Interviewer: What is the target, and where is its binding site?

Designer: It is TssJ, a type VI secretion system lipoprotein from Burkholderiales. The site spans beta strands and adjoining loops. Every structure and outcome here is computed, not measured.

Interviewer: The target sequence is: MTAAYLLAACSWLGFSKHAAVSQIKVVAQVDADQNAATQLDIVFVYDNSVLGLLPSTGPDWFQKKDALISGLANDIDVVSLQVPPATVAGPTLPKRHGKAIAVYVYANYLSPAGQAKGNITPYKNVTIWLTATTIQYKPQ

The starting 64-residue minibinder is: SVNLSPAQIAYLAGVISVVSKLLAMDTPEDKEIAIEFVENALEKYKDDPDMVEVLNAILDVAKQ

Backbone model:
Amino acid sequence: MTAAYLLAACSWLGFSKHAAVSQIKVVAQVDADQNAATQLDIVFVYDNSVLGLLPSTGPDWFQKKDALISGLANDIDVVSLQVPPATVAGPTLPKRHGKAIAVYVYANYLSPAGQAKGNITPYKNVTIWLTATTIQYKPQ
Amino acid sequence: SVNLSPAQIAYLAGVISVVSKLLAMDTPEDKEIAIEFVENALEKYKDDPDMVEVLNAILDVAKQ
């Protein structure tokens, strides 16, 4: 491993300290969430200490949302969408999104396969695809 | 010669609605999303020749 690789890695680590996310599109298929509207929250995290406090699933996030937003107000921003089937949306990102260290996606999917927390932190431009049972994250 | 159920007609209306919105943006990025949207619908209906025929016509429009 040469010094050039190490210098490039250090430079890249400096940029990757913040999330890459700069554009998000949401595309709901015609049969998304088994033909139900989906509550979708995109959470921008600004402090490492908060990462371990955030739930691992959408249903747990929505159950705890008010308490978490109240307790973590300076450390997170939340972008909330109600997404029906057959819908395209391009949400506005928080003003300070460039300072985020992680960006997570929570959905109230009916199917358990769609309930896991999504992590879009490394994607500069990402399309969130809402399918019948799962959520797919596709970089542009 | 295309035979479609009312549910299939409603499904196609949803596809056309999304594709029309994306194509109206007139950008390469939204055009590629429109194409993928129709391709996902084609995968869902791959065993239905009537749906495939109509979806391919929509795909041709998206690719123009």

How do they meet?

Designer: On binder helix 1, Tyr11, Val18 and Leu22 rest against target Val30, Ala86 and Val88, respectively. On helix 2, Ile33, Glu36 and Phe37 gather around target Trp129, with Phe37 also reaching target Val27, Gln29 and Val30. Binder Asp30, Glu36 and Lys44 form salt bridges with target Lys25, Lys138 and Asp31, respectively.

Interviewer: With tryptophan in place of Val18, valine in place of Ile33 and histidine in place of Lys44, does the binder hold on as well?

Designer: No, far less well in the prediction, with no reliable pose. Tryptophan may crowd target Ala86, and histidine probably forfeits the salt bridge, but neither is tested alone.

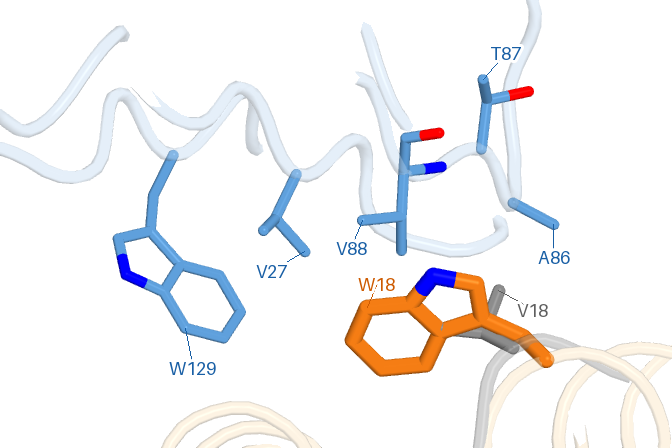
Tryptophan (orange) in place of Val18 (gray), overlaid on the earlier pose, with target Ala86, Thr87 and Val88 (blue). Dashes in these pictures mark polar contacts in a single prediction; the discussion ignores those that don't recur across predictions.

Interviewer: Do proline in place of Ile33 and aspartates in place of Glu36 and Asn40 leave binding intact?

Designer: No, predicted binding is badly impaired, and the placement is uncertain. The original residues touch target Trp129, Lys138 and Gln29, and proline could disrupt the helix carrying them.

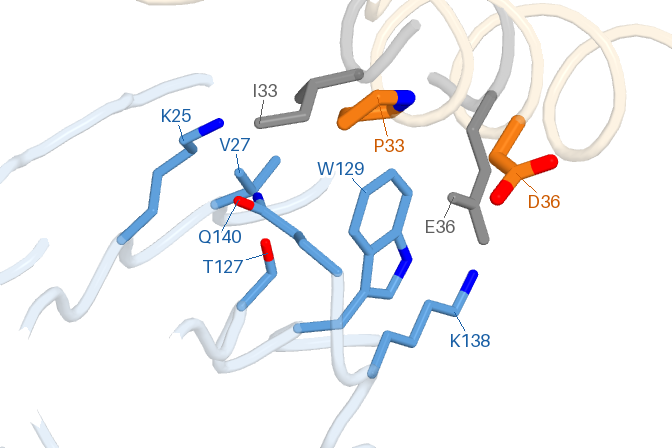
Proline and aspartate in place of Ile33 and Glu36, with target Trp129 and Lys138.

Interviewer: Characterise the effect of phenylalanine in place of Lys44.

Designer: Strongly unfavourable: the model finds no convincing complex. Phenylalanine cannot form a salt bridge with target Asp31, which suggests that this charge pair helps anchor the starting design.

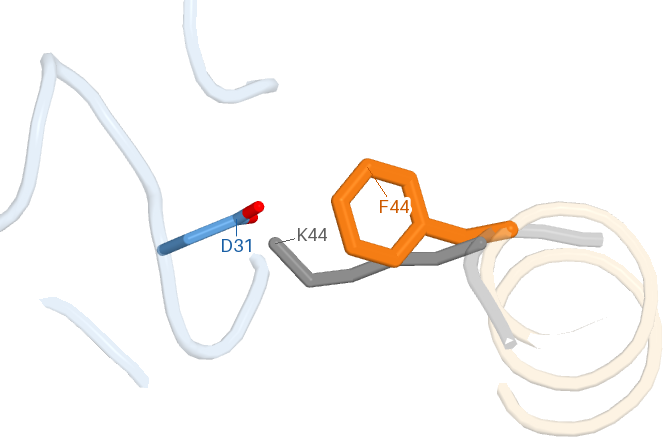
Phenylalanine in place of Lys44, overlaid on the earlier pose, with target Asp31.

Interviewer: Should I expect glutamine in place of Tyr11, valine in place of Ile33 and isoleucine in place of Phe37 to change binding?

Designer: Yes, expect it to be much worse. No dependable pose emerges, perhaps because smaller side chains cover less of target Val30 and Trp129.

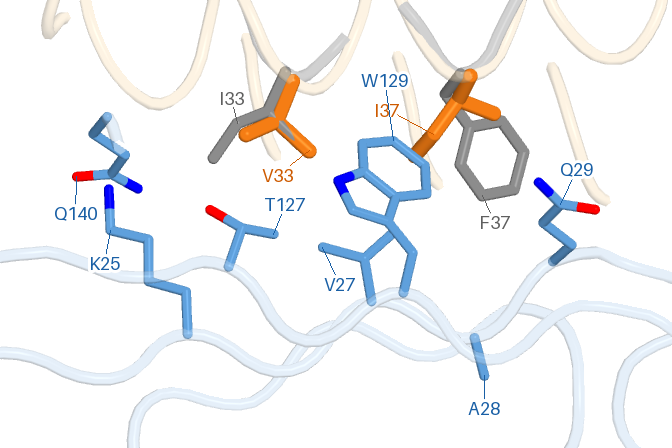
Isoleucine and valine in place of Phe37 and Ile33, overlaid on the earlier pose, with target Val27 and Trp129.

Interviewer: Assess whether arginine in place of Gly14, with glutamines in place of Glu29 and Glu36, damages binding.

Designer: It does, severely, in the model, leaving the docking unresolved. Glutamine lacks the charge that pairs with target Lys138, and arginine may not fit where glycine skims target Val30 and Ala86.

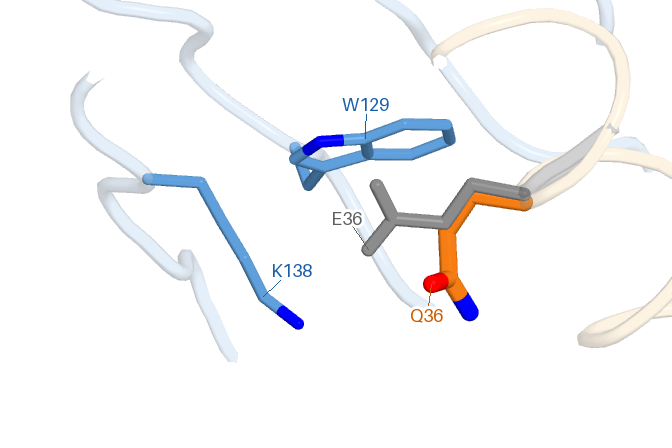
Glutamine in place of Glu36, with target Trp129 and Lys138.

Interviewer: Verdict on phenylalanine in place of Glu36?

Designer: Detrimental, by prediction. The ring still lies against target Trp129 and Lys138, but the salt bridge is gone. Packing apparently cannot make up for the charge.

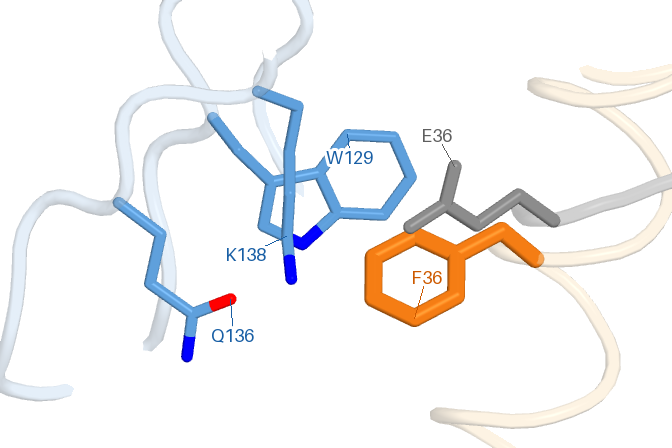
Phenylalanine in place of Glu36, with target Trp129 and Lys138.

Interviewer: Does the variant with leucine in place of Tyr11 hold on as well?

Designer: Yes, and even better in the prediction, so it becomes the running best. Leucine only grazes target Val30, and Glu36 packs less against target Lys138. However, binder Val18, Lys21 and Ile33 gain contacts with target Thr87, Val88 and Thr127, respectively, so the benefit may come from resettling.

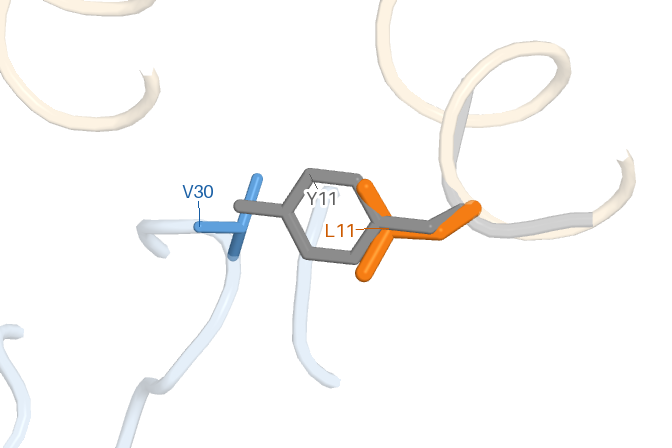
Leucine in place of Tyr11, with the old binder overlaid on the new pose, beside target Val30.

Interviewer: Does tyrosine in place of Phe37 leave binding intact?

Designer: No, it impairs predicted binding. Tyrosine adds hydrogen bonds to the backbone of target Ala28 and Val30, but binder Asn40 loses target Gln29, while binder Ala41 and Lys44 lose target Val30. Those losses may outweigh the new bonds.

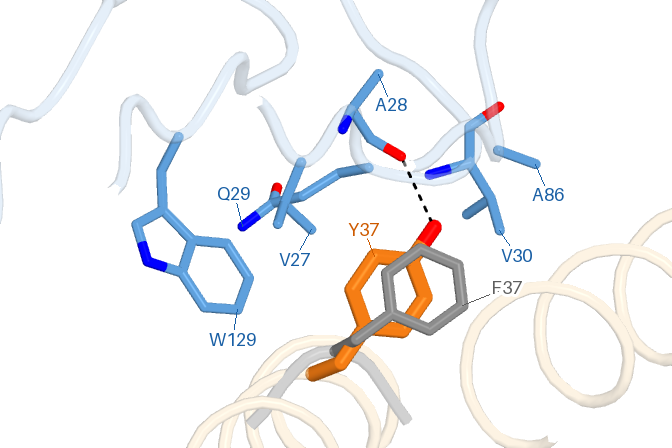
Tyrosine in place of Phe37, with target Ala28, Gln29 and Val30.

Interviewer: Characterise tyrosine in place of Lys21, threonine in place of Leu22 and glutamate in place of Lys44.

Designer: Very unfavourable for modelled binding. Tyrosine keeps contact with target Val88, but threonine hardly reaches it. Glutamate puts a negative charge beside target Asp31, probably turning attraction into repulsion.

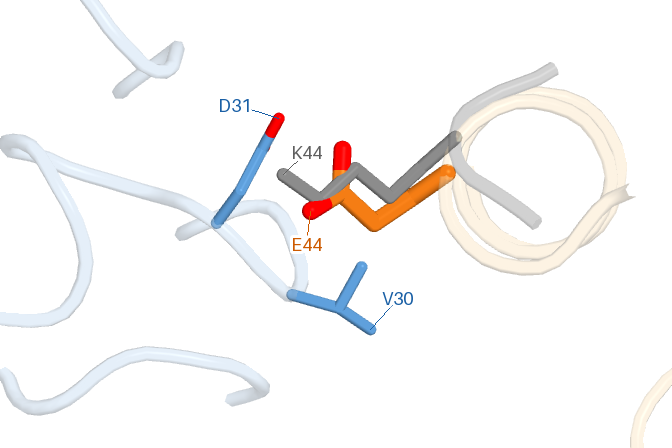
Glutamate in place of Lys44, with target Val30 and Asp31.

Interviewer: Should I expect a change from valine in place of Glu29, isoleucine in place of Phe37 and phenylalanine in place of Ala41?

Designer: Yes, a large predicted loss, without a trustworthy pose. The ring against target Trp129 disappears, and the added bulk at 41 may collide with target Val30.

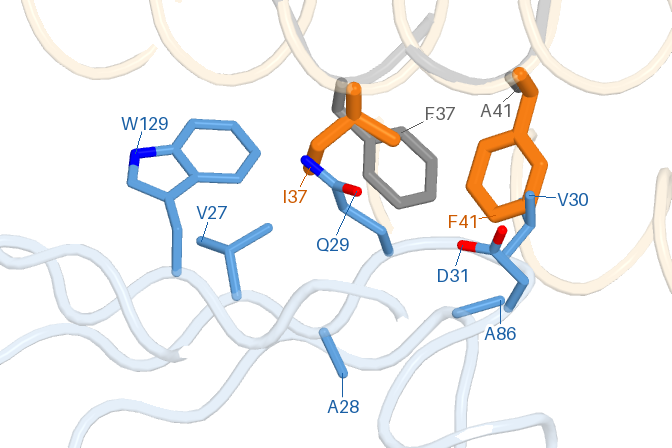
Isoleucine and phenylalanine in place of Phe37 and Ala41, overlaid on the earlier pose, with target Val30 and Trp129.

Interviewer: Do phenylalanine in place of Val18, methionine in place of Lys21 and valine in place of Ile33 damage binding?

Designer: They do: predicted binding suffers greatly, and no clear arrangement remains. Phenylalanine may be too large against target Ala86 through Val88, while valine offers less reach toward target Thr127 and Trp129.

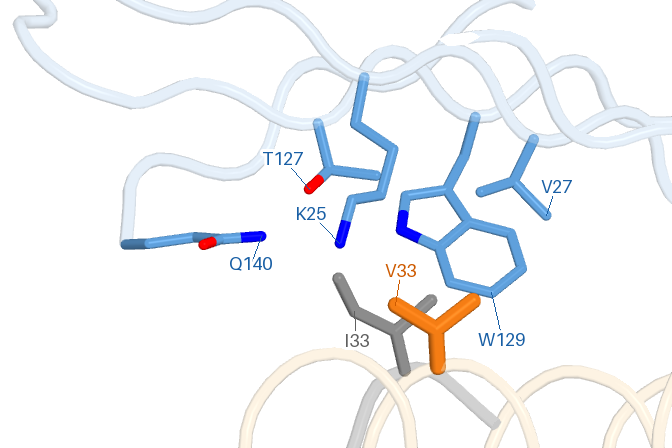
Valine in place of Ile33, with target Thr127 and Trp129.

Interviewer: Verdict on tyrosines in place of Leu11 and Phe37, with lysine in place of Tyr45?

Designer: Beneficial in the model, making this the running best. Tyr11 again leans on target Val30, and Tyr37 hydrogen-bonds to the backbone of target Ala28 and Val30. Position 45 loses its faint touch on target Val30, and contacts from binder Lys21, Ile33 and Asn40 diminish. Since Tyr37 alone is a setback, its value seems to depend on position 11, position 45 or both.

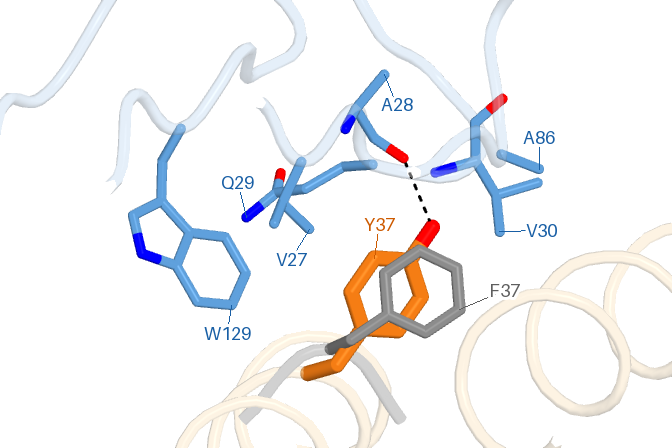
Tyrosine in place of Phe37, with target Ala28, Val30 and Trp129.

Interviewer: With glutamate in place of Met25, does the binder hold on as well?

Designer: Yes, about as well, by prediction. Neither side chain consistently touches the target, and the running best keeps methionine.

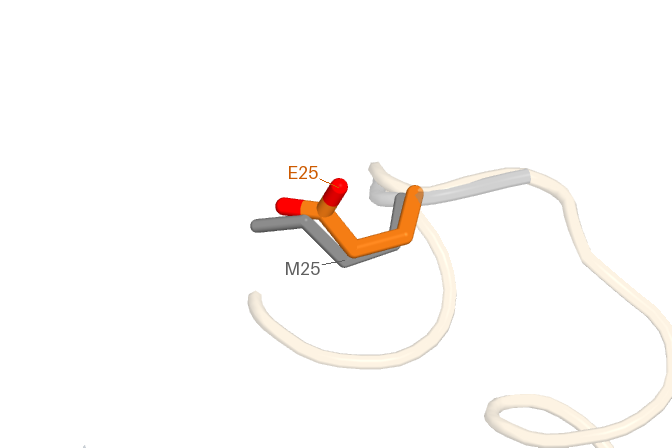
Glutamate in place of Met25, with no target residue close enough to draw.

Interviewer: Do alanines in place of Val18 and Lys44, with glutamate in place of Asp60, leave binding intact?

Designer: No, computed binding weakens despite new contacts elsewhere. Ala18 gives up most of valine's packing along target Ala86 through Val88, and Ala44 loses the bridge to target Asp31. Position 60, on helix 3, stays out of contact.

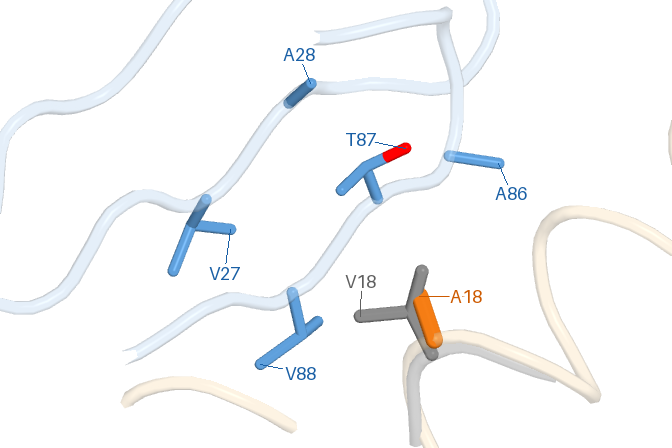
Alanine in place of Val18, with target Ala86, Thr87 and Val88.

Interviewer: Characterise tryptophan in place of Tyr11, valine in place of Lys21 and histidine in place of Asn40.

Designer: Highly unfavourable in the prediction. They contact target Val30, Val88 and Trp129, respectively, while Lys44 loses packing against target Asp31. These contacts don't readily explain so large a drop.

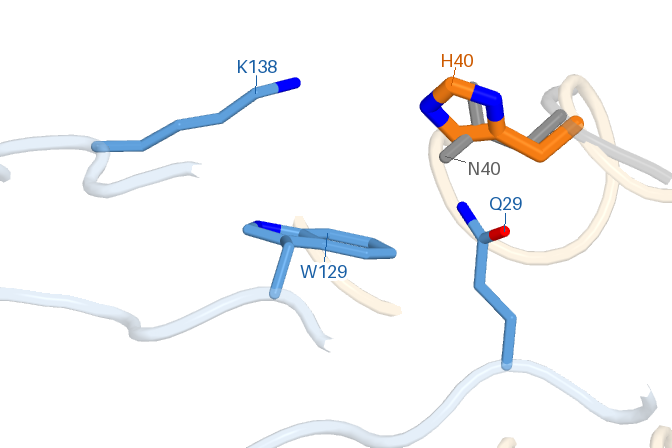
Histidine in place of Asn40, with target Gln29 and Trp129.

Interviewer: Should I expect aspartate in place of Gly14, glutamine in place of Ile33 and histidine in place of Lys44 to change binding?

Designer: Yes, expect a steep decline. Gln33 gains hydrogen bonds to target Lys25 and Thr127 but leaves target Val27. His44 loses the salt bridge, and Asp14 presses a charge against nonpolar target Val30 and Ala86, which is probably costly.

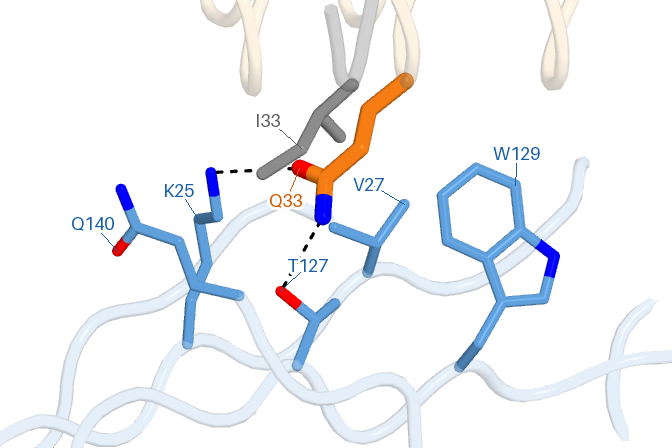
Glutamine in place of Ile33, with target Lys25, Thr127 and Trp129.

Interviewer: Assess whether methionine in place of Tyr37 damages binding.

Designer: It does; predicted binding falls sharply. Methionine still touches target Gln29 and Trp129 but loses target Val27, Ala28 and Val30, including the backbone hydrogen bonds. A flexible chain apparently cannot stand in for the ring and its hydroxyl.

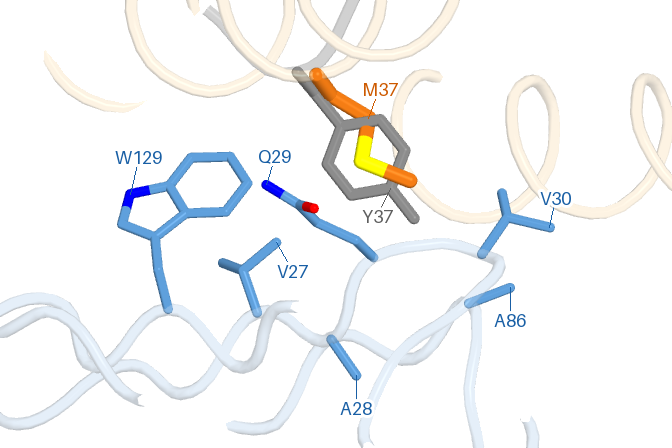
Methionine in place of Tyr37, with target Val27, Gln29 and Trp129.

Interviewer: Verdict on leucine in place of Tyr11, arginine in place of Lys21 and valine in place of Tyr37?

Designer: Severely detrimental in the model, with no credible placement. Leu11 helps in an earlier setting and Lys21 has no stable contact, so suspicion falls on valine, probably too short to span target Val30 and Trp129.

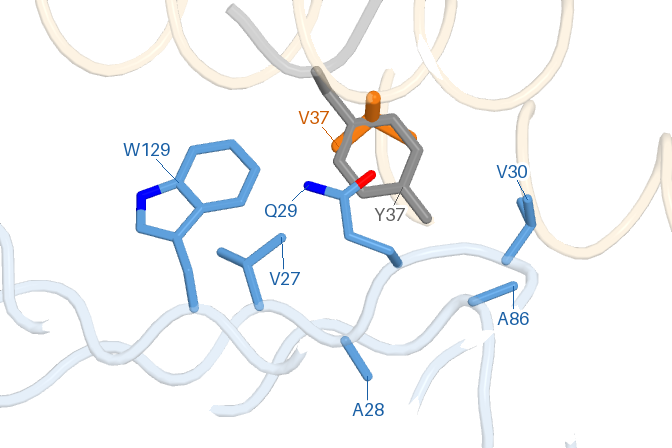
Valine in place of Tyr37, with target Val27, Val30 and Trp129.

Interviewer: Which design is best overall?

Designer: The one with tyrosine in place of Phe37 and lysine in place of Tyr45, with Tyr11 restored. It is predicted to bind far better than the start, with a confidently modelled interface.

Its sequence is: SVNLSPAQIAYLAGVISVVSKLLAMDTPEDKEIAIEYVENALEKKKDDPDMVEVLNAILDVAKQ

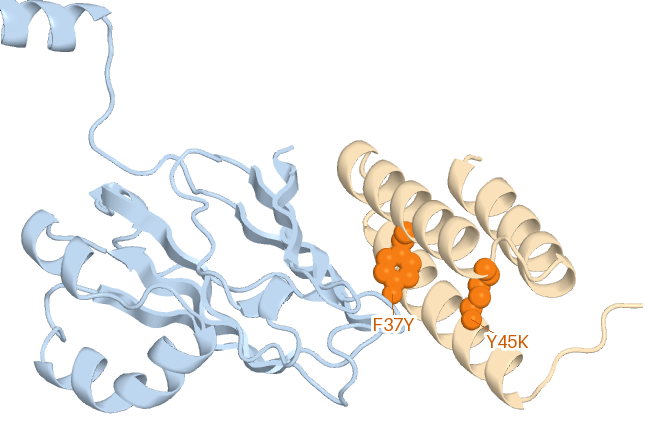
The final complex, with the target pale blue, the binder pale orange and side chains that differ from the start as orange spheres.

Interviewer: What does this target want from a binder?

Designer: The predictions favour a nonpolar centre bordered by complementary charges. Binder position 37 suits an aromatic ring between target Val27, Gln29 and Trp129. Tyrosine adds backbone hydrogen bonds there, though it comes out ahead only alongside Tyr11 and Lys45. Around it, the best design keeps Ile33 against target Trp129, Tyr11 against target Val30, and the aliphatic Val18 and Leu22 along the strand bearing target Val88.

At the edges, the predictions favour Lys44 facing target Asp31 and Glu36 facing target Lys138. Binder Asp30 also pairs with target Lys25, though no variant tests it. Avoid removing the charges at 36 and 44 or the ring at 37. Less certainly, since those mutations come in groups, avoid charge at 14, much larger or smaller side chains at 18, and shorter, polar or helix-breaking residues at 33.